Q: A tyrosine on one of the target's strands meets several binder side chains at once. The target is the cysteine-rich CPCC domain-containing protein from Ferrimonas balearica, and the binder is an 81-residue minibinder.

Target: MSIDWFIRYCSQASREKPWARYRDRYLCPCCHMPTLTERARYEICLICFWEDDGQDSDDANEVRGGPNHDYSLSEARANFRRHQTMYRPSDHHHFKRERAARIQKMAVYFAFAEAMRRDDERLWAVALAATEAYYRQR

Starting binder: MKVTFFDGYIESDGKKYHVFLRRLEQYGKTRYKYYVSYDGKSLASEYLKDKDLFYKSLSEAFKEFGLSLDLVKDQVEEILK

Predicted starting complex, target first:
Amino acid sequence: MSIDWFIRYCSQASREKPWARYRDRYLCPCCHMPTLTERARYEICLICFWEDDGQDSDDANEVRGGPNHDYSLSEARANFRRHQTMYRPSDHHHFKRERAARIQKMAVYFAFAEAMRRDDERLWAVALAATEAYYRQR
Amino acid sequence: MKVTFFDGYIESDGKKYHVFLRRLEQYGKTRYKYYVSYDGKSLASEYLKDKDLFYKSLSEAFKEFGLSLDLVKDQVEEILK
């Protein structure tokens, strides 16, 4: 499967369905926080660590085997709800690492959630700064 | 944010492998990732902070599974620019 296929797929999905966003960010399809600057460009969501390959609700059950390995978006979403990581418990190395970061990533999650809830520009700037600080530690 | 990547299939000895290679520049940092799978099974993957470590790790993974890095030479060169 080529880069051209990926570009065509992402362009088609973007044209047919407006992807959800808040301010100048798109919502991550896994954790739904506005962590992505673009869609379908393999950007890492720093909260859930899903790498955006352009999947969303309409193909969430598909396992593509790319940057998200053998995970579907559906499974990643379920894991995030249950464990605050996209990874299954049996993915021992990734799971242990992401669980160790749980407090820090959830602080970023709630900073975005509060900024969105109040629709407050100052809280938005705080959430963006918290994201950068968190990324530096990883 | 700047991403350089390859997401595709390579063939070696009649077998078709899925290979993902990526360089991500985000928040003032550069990060590298690769993923190699065959027949729906993950063979190797790594997330690395350093391009020399990325190249070394990728080379070792390809060698372990009998794959030549020449199959992705141009893509690796683009990632390591």
């Amino acid at each position: 499967m080529s880069i051209d296929w990926f570009i065509r797929y992402c362009s088609q999905a973007s044209r047919e369905k407006p992807w959800a966003r808040y301010r100048d960010r798109y919502l991550c399809p896994c954790c739904h926080m506005p962590t992505l600057t673009e869609r379908a460009r393999y950007e890492i969501c720093l909260i859930c660590f899903w790498e955006d390959d352009g999947q969303d609700s309409d193909d969430a059950n598909e396992v593509r085997g790319g940057p998200n390995h053998d995970y579907s978006l559906s499974e990643a979403r379920a894991n995030f709800r249950r464990h605050q990581t996209m990874y299954r418990p049996s993915d021992h190395h990734h799971f242990k690492r992401e669980r160790a970061a749980r407090i820090q990533k959830m602080a970023v999650y709630f900073a975005f959630a509060e900024a969105m809830r109040r629709d407050d520009e100052r809280l938005w700037a705080v959430a963006l700064a918290a994201t950068e600080a968190y990324y530096r530690q990883r | 944010m700047k991403v350089t990547f390859f997401d595709g299939y390579i063939e070696s000895d009649g077998k078709k492998y899925h290979v993902f290679l990526r360089r991500l520049e985000q928040y003032g940092k550069t990060r590298y990732k690769y993923y190699v799978s065959y027949d729906g099974k993950s063979l190797a993957s790594e997330y690395l902070k350093d391009k020399d470590l990325f190249y070394k790790s990728l080379s070792e993974a390809f060698k372990e599974f009998g794959l030549s890095l020449d199959l992705v030479k141009d893509q690796v060169e683009e990632i390591l620019k």

How do they fit together?

A: The binder lays its strands across that tyrosine, the target's Tyr42, and nearby Ile44, Glu51 and the loop from Gly65 to His69. A binder turn reaches the target's helical Tyr135. All structures and outcomes here are computed, not measured. Each mutant is compared with the reference, the best design so far.

Q: What does Phe5→Gln do, on the binder's first strand?

A: Predicted binding is weaker. Phe5 packs against the target's Tyr42, while the mutant has no reliable docking position. A flexible, polar side chain probably substitutes poorly for the ring.

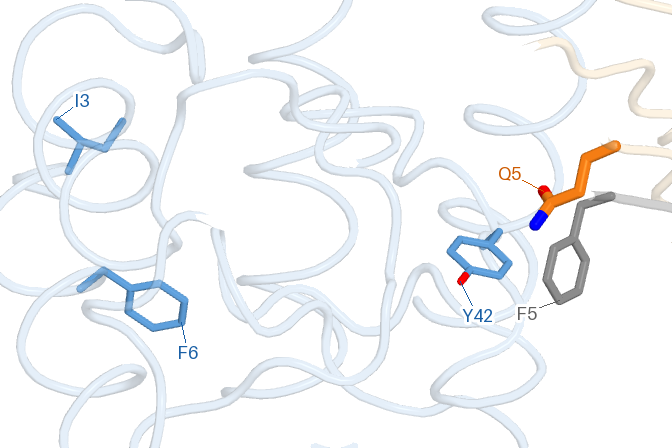
Phe5→Gln near the target's Tyr42, with the old side chain gray, the new one orange and target residues blue. Throughout, dashed lines are the polar contacts of just the one model drawn; some don't hold up in repeat predictions, and the text doesn't count them.

Q: And Leu24→Asn, on the second strand?

A: Predicted binding hardly moves, so the reference stays. Leucine rests on the target's Ile44, whereas asparagine hydrogen-bonds to the target's Tyr135. The polar contact may offset the lost packing.

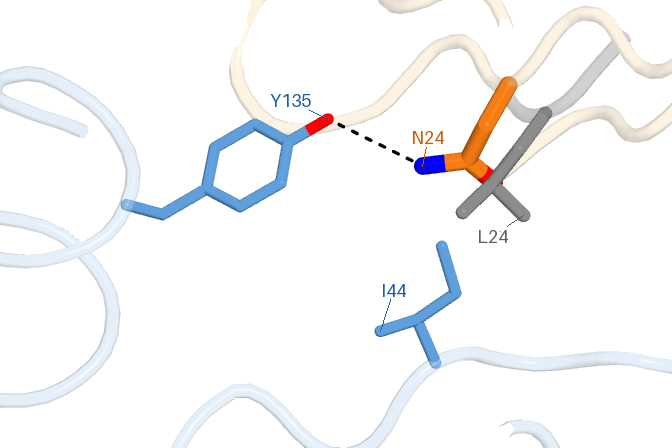
Leu24→Asn with the target's Ile44 and Tyr135.

Q: What about Phe5→Tyr together with His18→Gln?

A: The pair is computed to be favorable and becomes the reference. Tyr5 keeps a ring against the target's Tyr42. On the second strand, Gln18 retains histidine's hydrogen bond to the target's Gly65 backbone and adds one to the Arg64 backbone. This mutant alone cannot divide the credit.

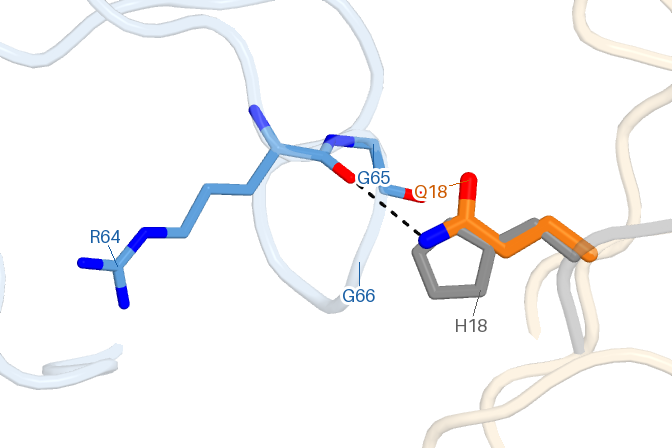
His18→Gln beside the target's Arg64, Gly65 and Gly66.

Q: How does Lys33→Arg fare, on the third strand?

A: Predicted binding is much weaker. Lysine forms a salt bridge with the target's Glu51, hydrogen-bonds to its Pro67 backbone and touches its His69. Arginine keeps the charge but yields no dependable complex, so its broader tip may not fit here.

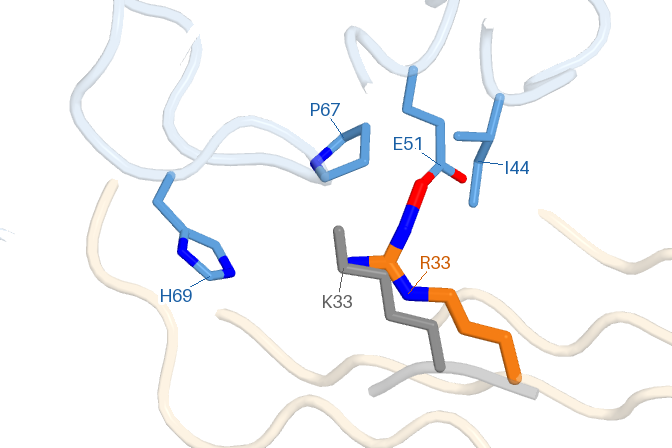
Lys33→Arg among the target's Glu51, Pro67 and His69.

Q: What happens with Asp7→Glu, on the first strand?

A: It is computed to be unfavorable. Aspartate hydrogen-bonds to the target's Tyr42, and with glutamate the binder's placement becomes uncertain. The extra methylene may carry the acid past its partner.

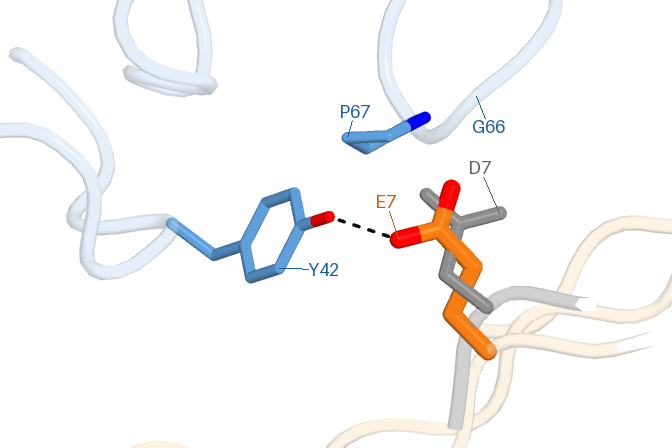
Asp7→Glu near the target's Tyr42, Gly66 and Pro67.

Q: And Leu24→Met with Arg31→Lys?

A: Together they make predicted binding far weaker. Leu24 covers the target's Ile44, while Arg31, on the third strand, only grazes the target's Tyr135 and Arg138. The mutant finds no convincing arrangement, and either replacement could be responsible.

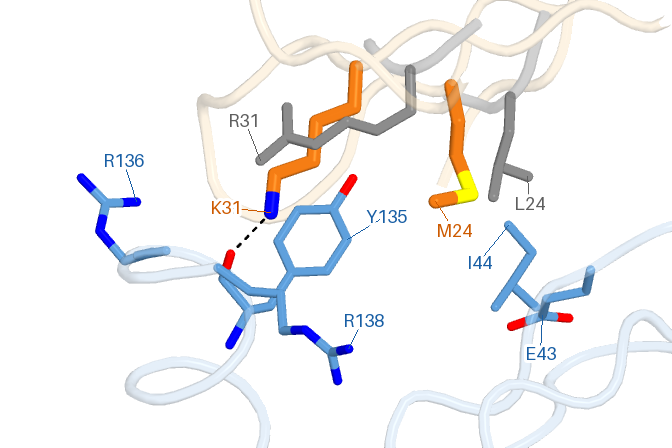
Leu24→Met and Arg31→Lys with the target's Ile44, Tyr135 and Arg138.

Q: What comes of Met1→His plus Tyr5→Met?

A: Predicted binding comes out weaker. At the binder's tip, His1 keeps methionine's contact with the target's Glu43, adds Glu38 and hydrogen-bonds to the Arg41 backbone. Met5 still touches the target's Tyr42, but the binder's Lys33 leaves the target's His69. Losing the ring may outweigh the new contacts, though the two replacements are not separated.

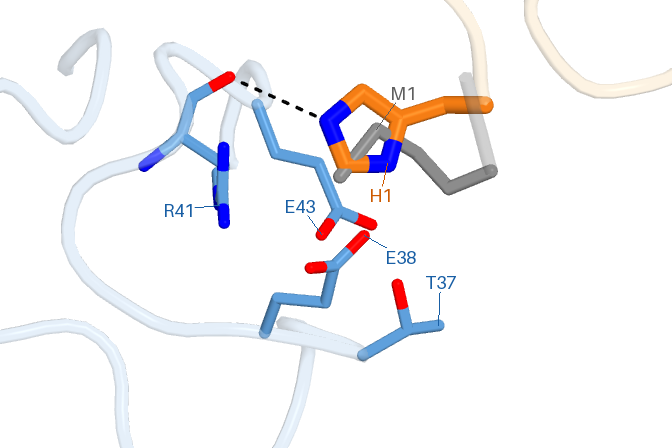
Met1→His beside the target's Glu38, Arg41 and Glu43.

Q: How about Tyr47→Ile, in a binder loop?

A: The replacement is computed to be unfavorable. Tyrosine lies against the target's Ile44 and Phe49, whereas isoleucine just brushes Phe49. Reach seems to matter more here than hydrophobicity alone.

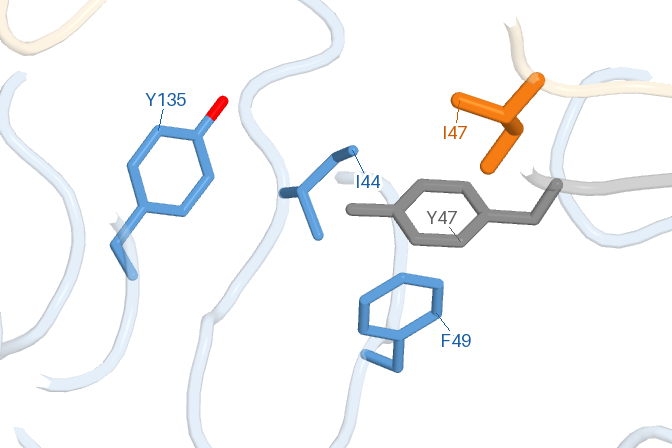
Tyr47→Ile facing the target's Ile44 and Phe49.

Q: What does Gln26→Asn do, on the second strand?

A: Predicted binding becomes much weaker. Glutamine hydrogen-bonds to the target's Glu43 and leans on its Tyr135. Asparagine offers the same amide on a shorter stem, perhaps too short for these contacts, and the model no longer places the binder with confidence.

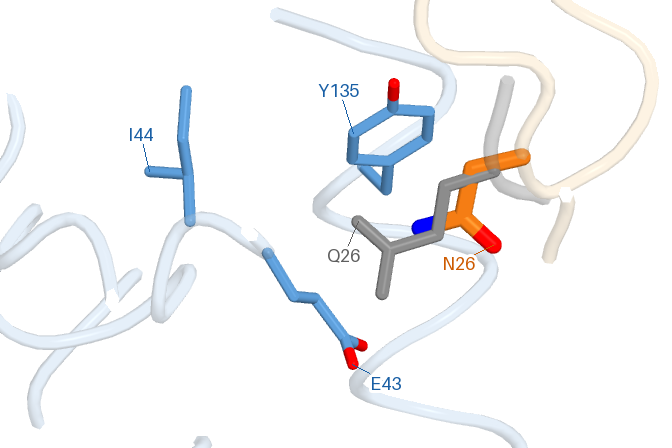
Gln26→Asn with the target's Glu43 and Tyr135.

Q: And Leu24→Lys combined with Gln26→Ala?

A: That combination is computed to be strongly unfavorable, with no trustworthy complex. Lysine could put a charge against the target's nonpolar Ile44, while alanine removes the side chain that meets the target's Glu43 and Tyr135. Either or both may be the cause.

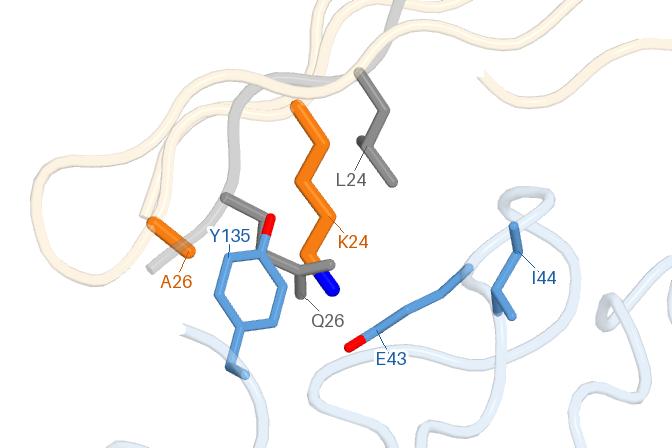
Leu24→Lys and Gln26→Ala near the target's Glu43, Ile44 and Tyr135.

Q: What about Tyr5→Phe?

A: Predicted binding is weaker. Gln18 is still present, so this isolates a benefit of tyrosine at position 5. Both rings pack on the target's Tyr42, and the local contacts don't explain the preference. Elsewhere, the binder's Lys49 loses its hydrogen bond to the target's Arg138 backbone.

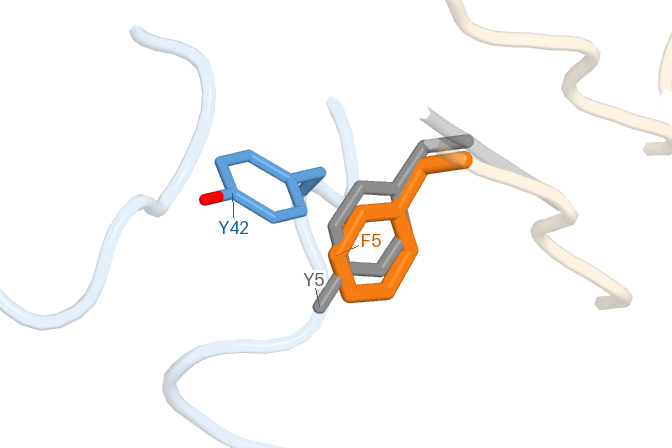
Tyr5→Phe against the target's Tyr42.

Q: How do Arg31→Trp and Lys33→Glu fare together?

A: Far weaker binding is predicted, and the docking is unreliable. Glu33 would put an acid where lysine pairs with the target's Glu51, so repulsion is plausible. Bulky Trp31 may also crowd the target's Tyr135 and Arg138, which arginine only skims.

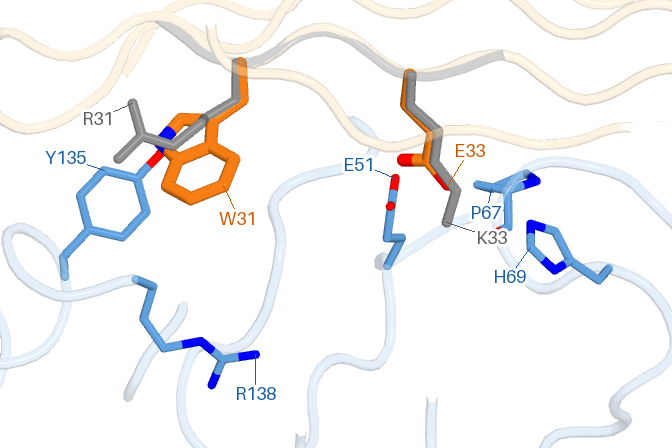
Arg31→Trp and Lys33→Glu laid onto the reference's pose, near the target's Glu51, Pro67, Tyr135 and Arg138.

Q: What happens with Asp7→Asn?

A: Predicted binding is stronger, and this mutant becomes the reference. Both side chains hydrogen-bond to the target's Tyr42, so contacts alone don't account for the gain. Asparagine keeps aspartate's length, unlike glutamate, and a neutral amide may cost less to shield from water.

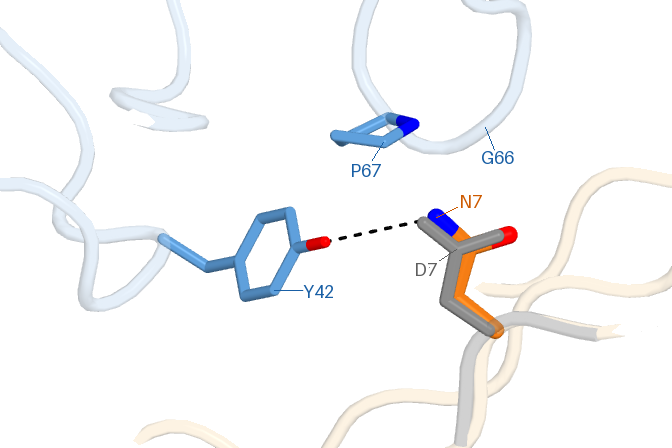
Asp7→Asn beside the target's Tyr42, Gly66 and Pro67.

Q: And Ala44→Val, on the binder's fourth strand?

A: It is computed to be strongly favorable and is carried forward. Alanine has no steady contact, while valine packs against the target's His69, probably filling a gap with a side chain well suited to strands. The binder's Ser42 also gains a hydrogen bond to that histidine, and its Tyr47 gains one to the target's Glu51. The binder's Gln18 and Lys49 give up some contact.

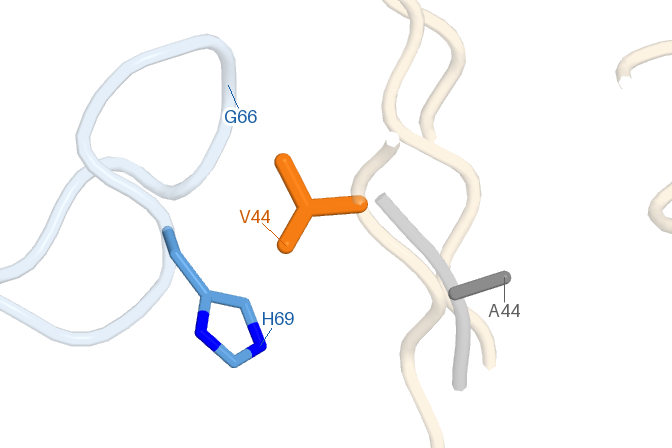
Ala44→Val with the target's Gly66 and His69.

Q: What about Gln26→Val with Tyr47→Arg?

A: Predicted binding is about the same, and neither replacement is kept. Val26 still packs on the target's Tyr135 but loses glutamine's hydrogen bonds to it and to Glu43. Arg47 still reaches the target's Ile44 and Phe49, forms a salt bridge with Glu51, and hydrogen-bonds to Tyr87 and the Phe49 backbone, though it nears the like-charged Arg97. Gains and losses may cancel.

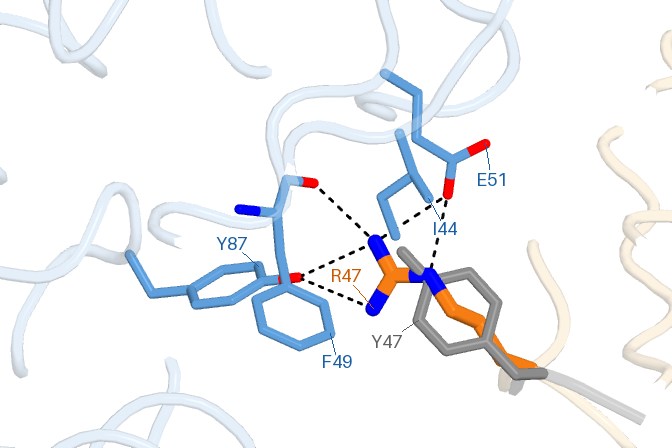
Tyr47→Arg among the target's Ile44, Phe49, Glu51 and Tyr87.

Q: What does Lys33→Leu do?

A: Binding is predicted to be much weaker. Leucine still touches the target's Pro67 but loses the hydrogen bond to its backbone and the salt bridge with Glu51. The binder's Val44 also comes off the target's His69. Given the arginine result, this spot seems to need both lysine's charge and its slim shape.

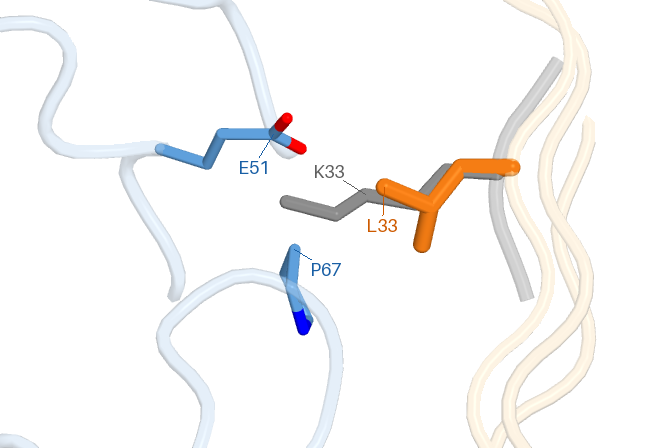
Lys33→Leu between the target's Glu51 and Pro67.

Q: And Tyr27→Arg, in the binder's turn?

A: Predicted binding is essentially unchanged, so tyrosine stays. Both side chains pack on the target's Leu46, Glu132 and Tyr135. Arginine adds a salt bridge with Glu132, perhaps offset by its closeness to the target's Arg25 and by the binder's Gln26 losing its hydrogen bond to the target's Glu43.

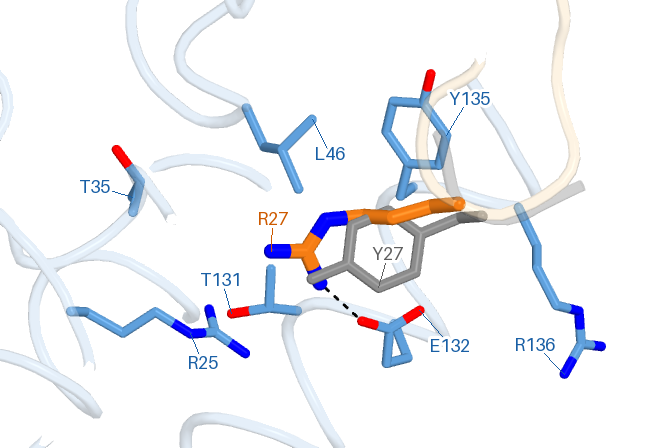
Tyr27→Arg near the target's Arg25, Leu46, Glu132 and Tyr135.

Q: Which design is best overall?

A: The one carrying Phe5→Tyr, Asp7→Asn, His18→Gln and Ala44→Val. Its predicted binding is much stronger than the starting binder's, and its interface is modelled with confidence.

Final binder: MKVTYFNGYIESDGKKYQVFLRRLEQYGKTRYKYYVSYDGKSLVSEYLKDKDLFYKSLSEAFKEFGLSLDLVKDQVEEILK

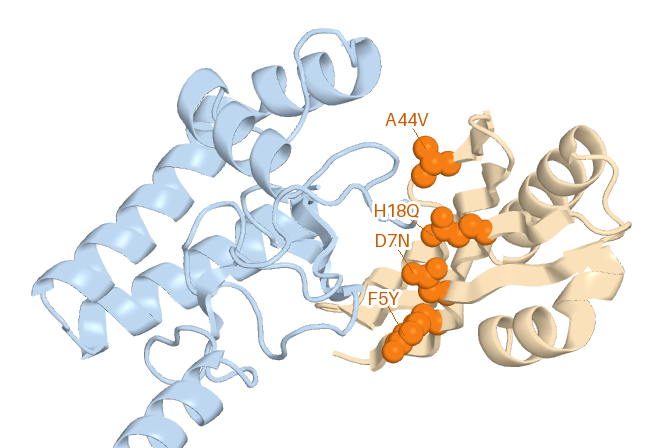
The final complex, with the target pale blue, the binder pale orange and side chains that differ from the start as orange spheres.

Q: What does this target want from a binder?

A: Around the target's Tyr42, the predictions favor tyrosine at binder position 5 and a short, neutral hydrogen-bonding partner at 7, with the binder's Phe20 packing alongside. They favor lysine at 33, linking the target's Glu51 and Pro67 backbone, and valine at 44 against the target's His69.

Binder position 47 appears to need a side chain long enough to reach the target's Ile44 and Phe49. Glutamine suits 26, beside the target's Glu43 and Tyr135, although valine is tolerated there in combination with Arg47. There is some freedom at 24, which accepts leucine or asparagine, and at 27, which accepts tyrosine or arginine.

The predictions argue against removing the ring at 5, lengthening the acid at 7, placing asparagine at 26 or isoleucine at 47, and replacing Lys33, even with another positive residue.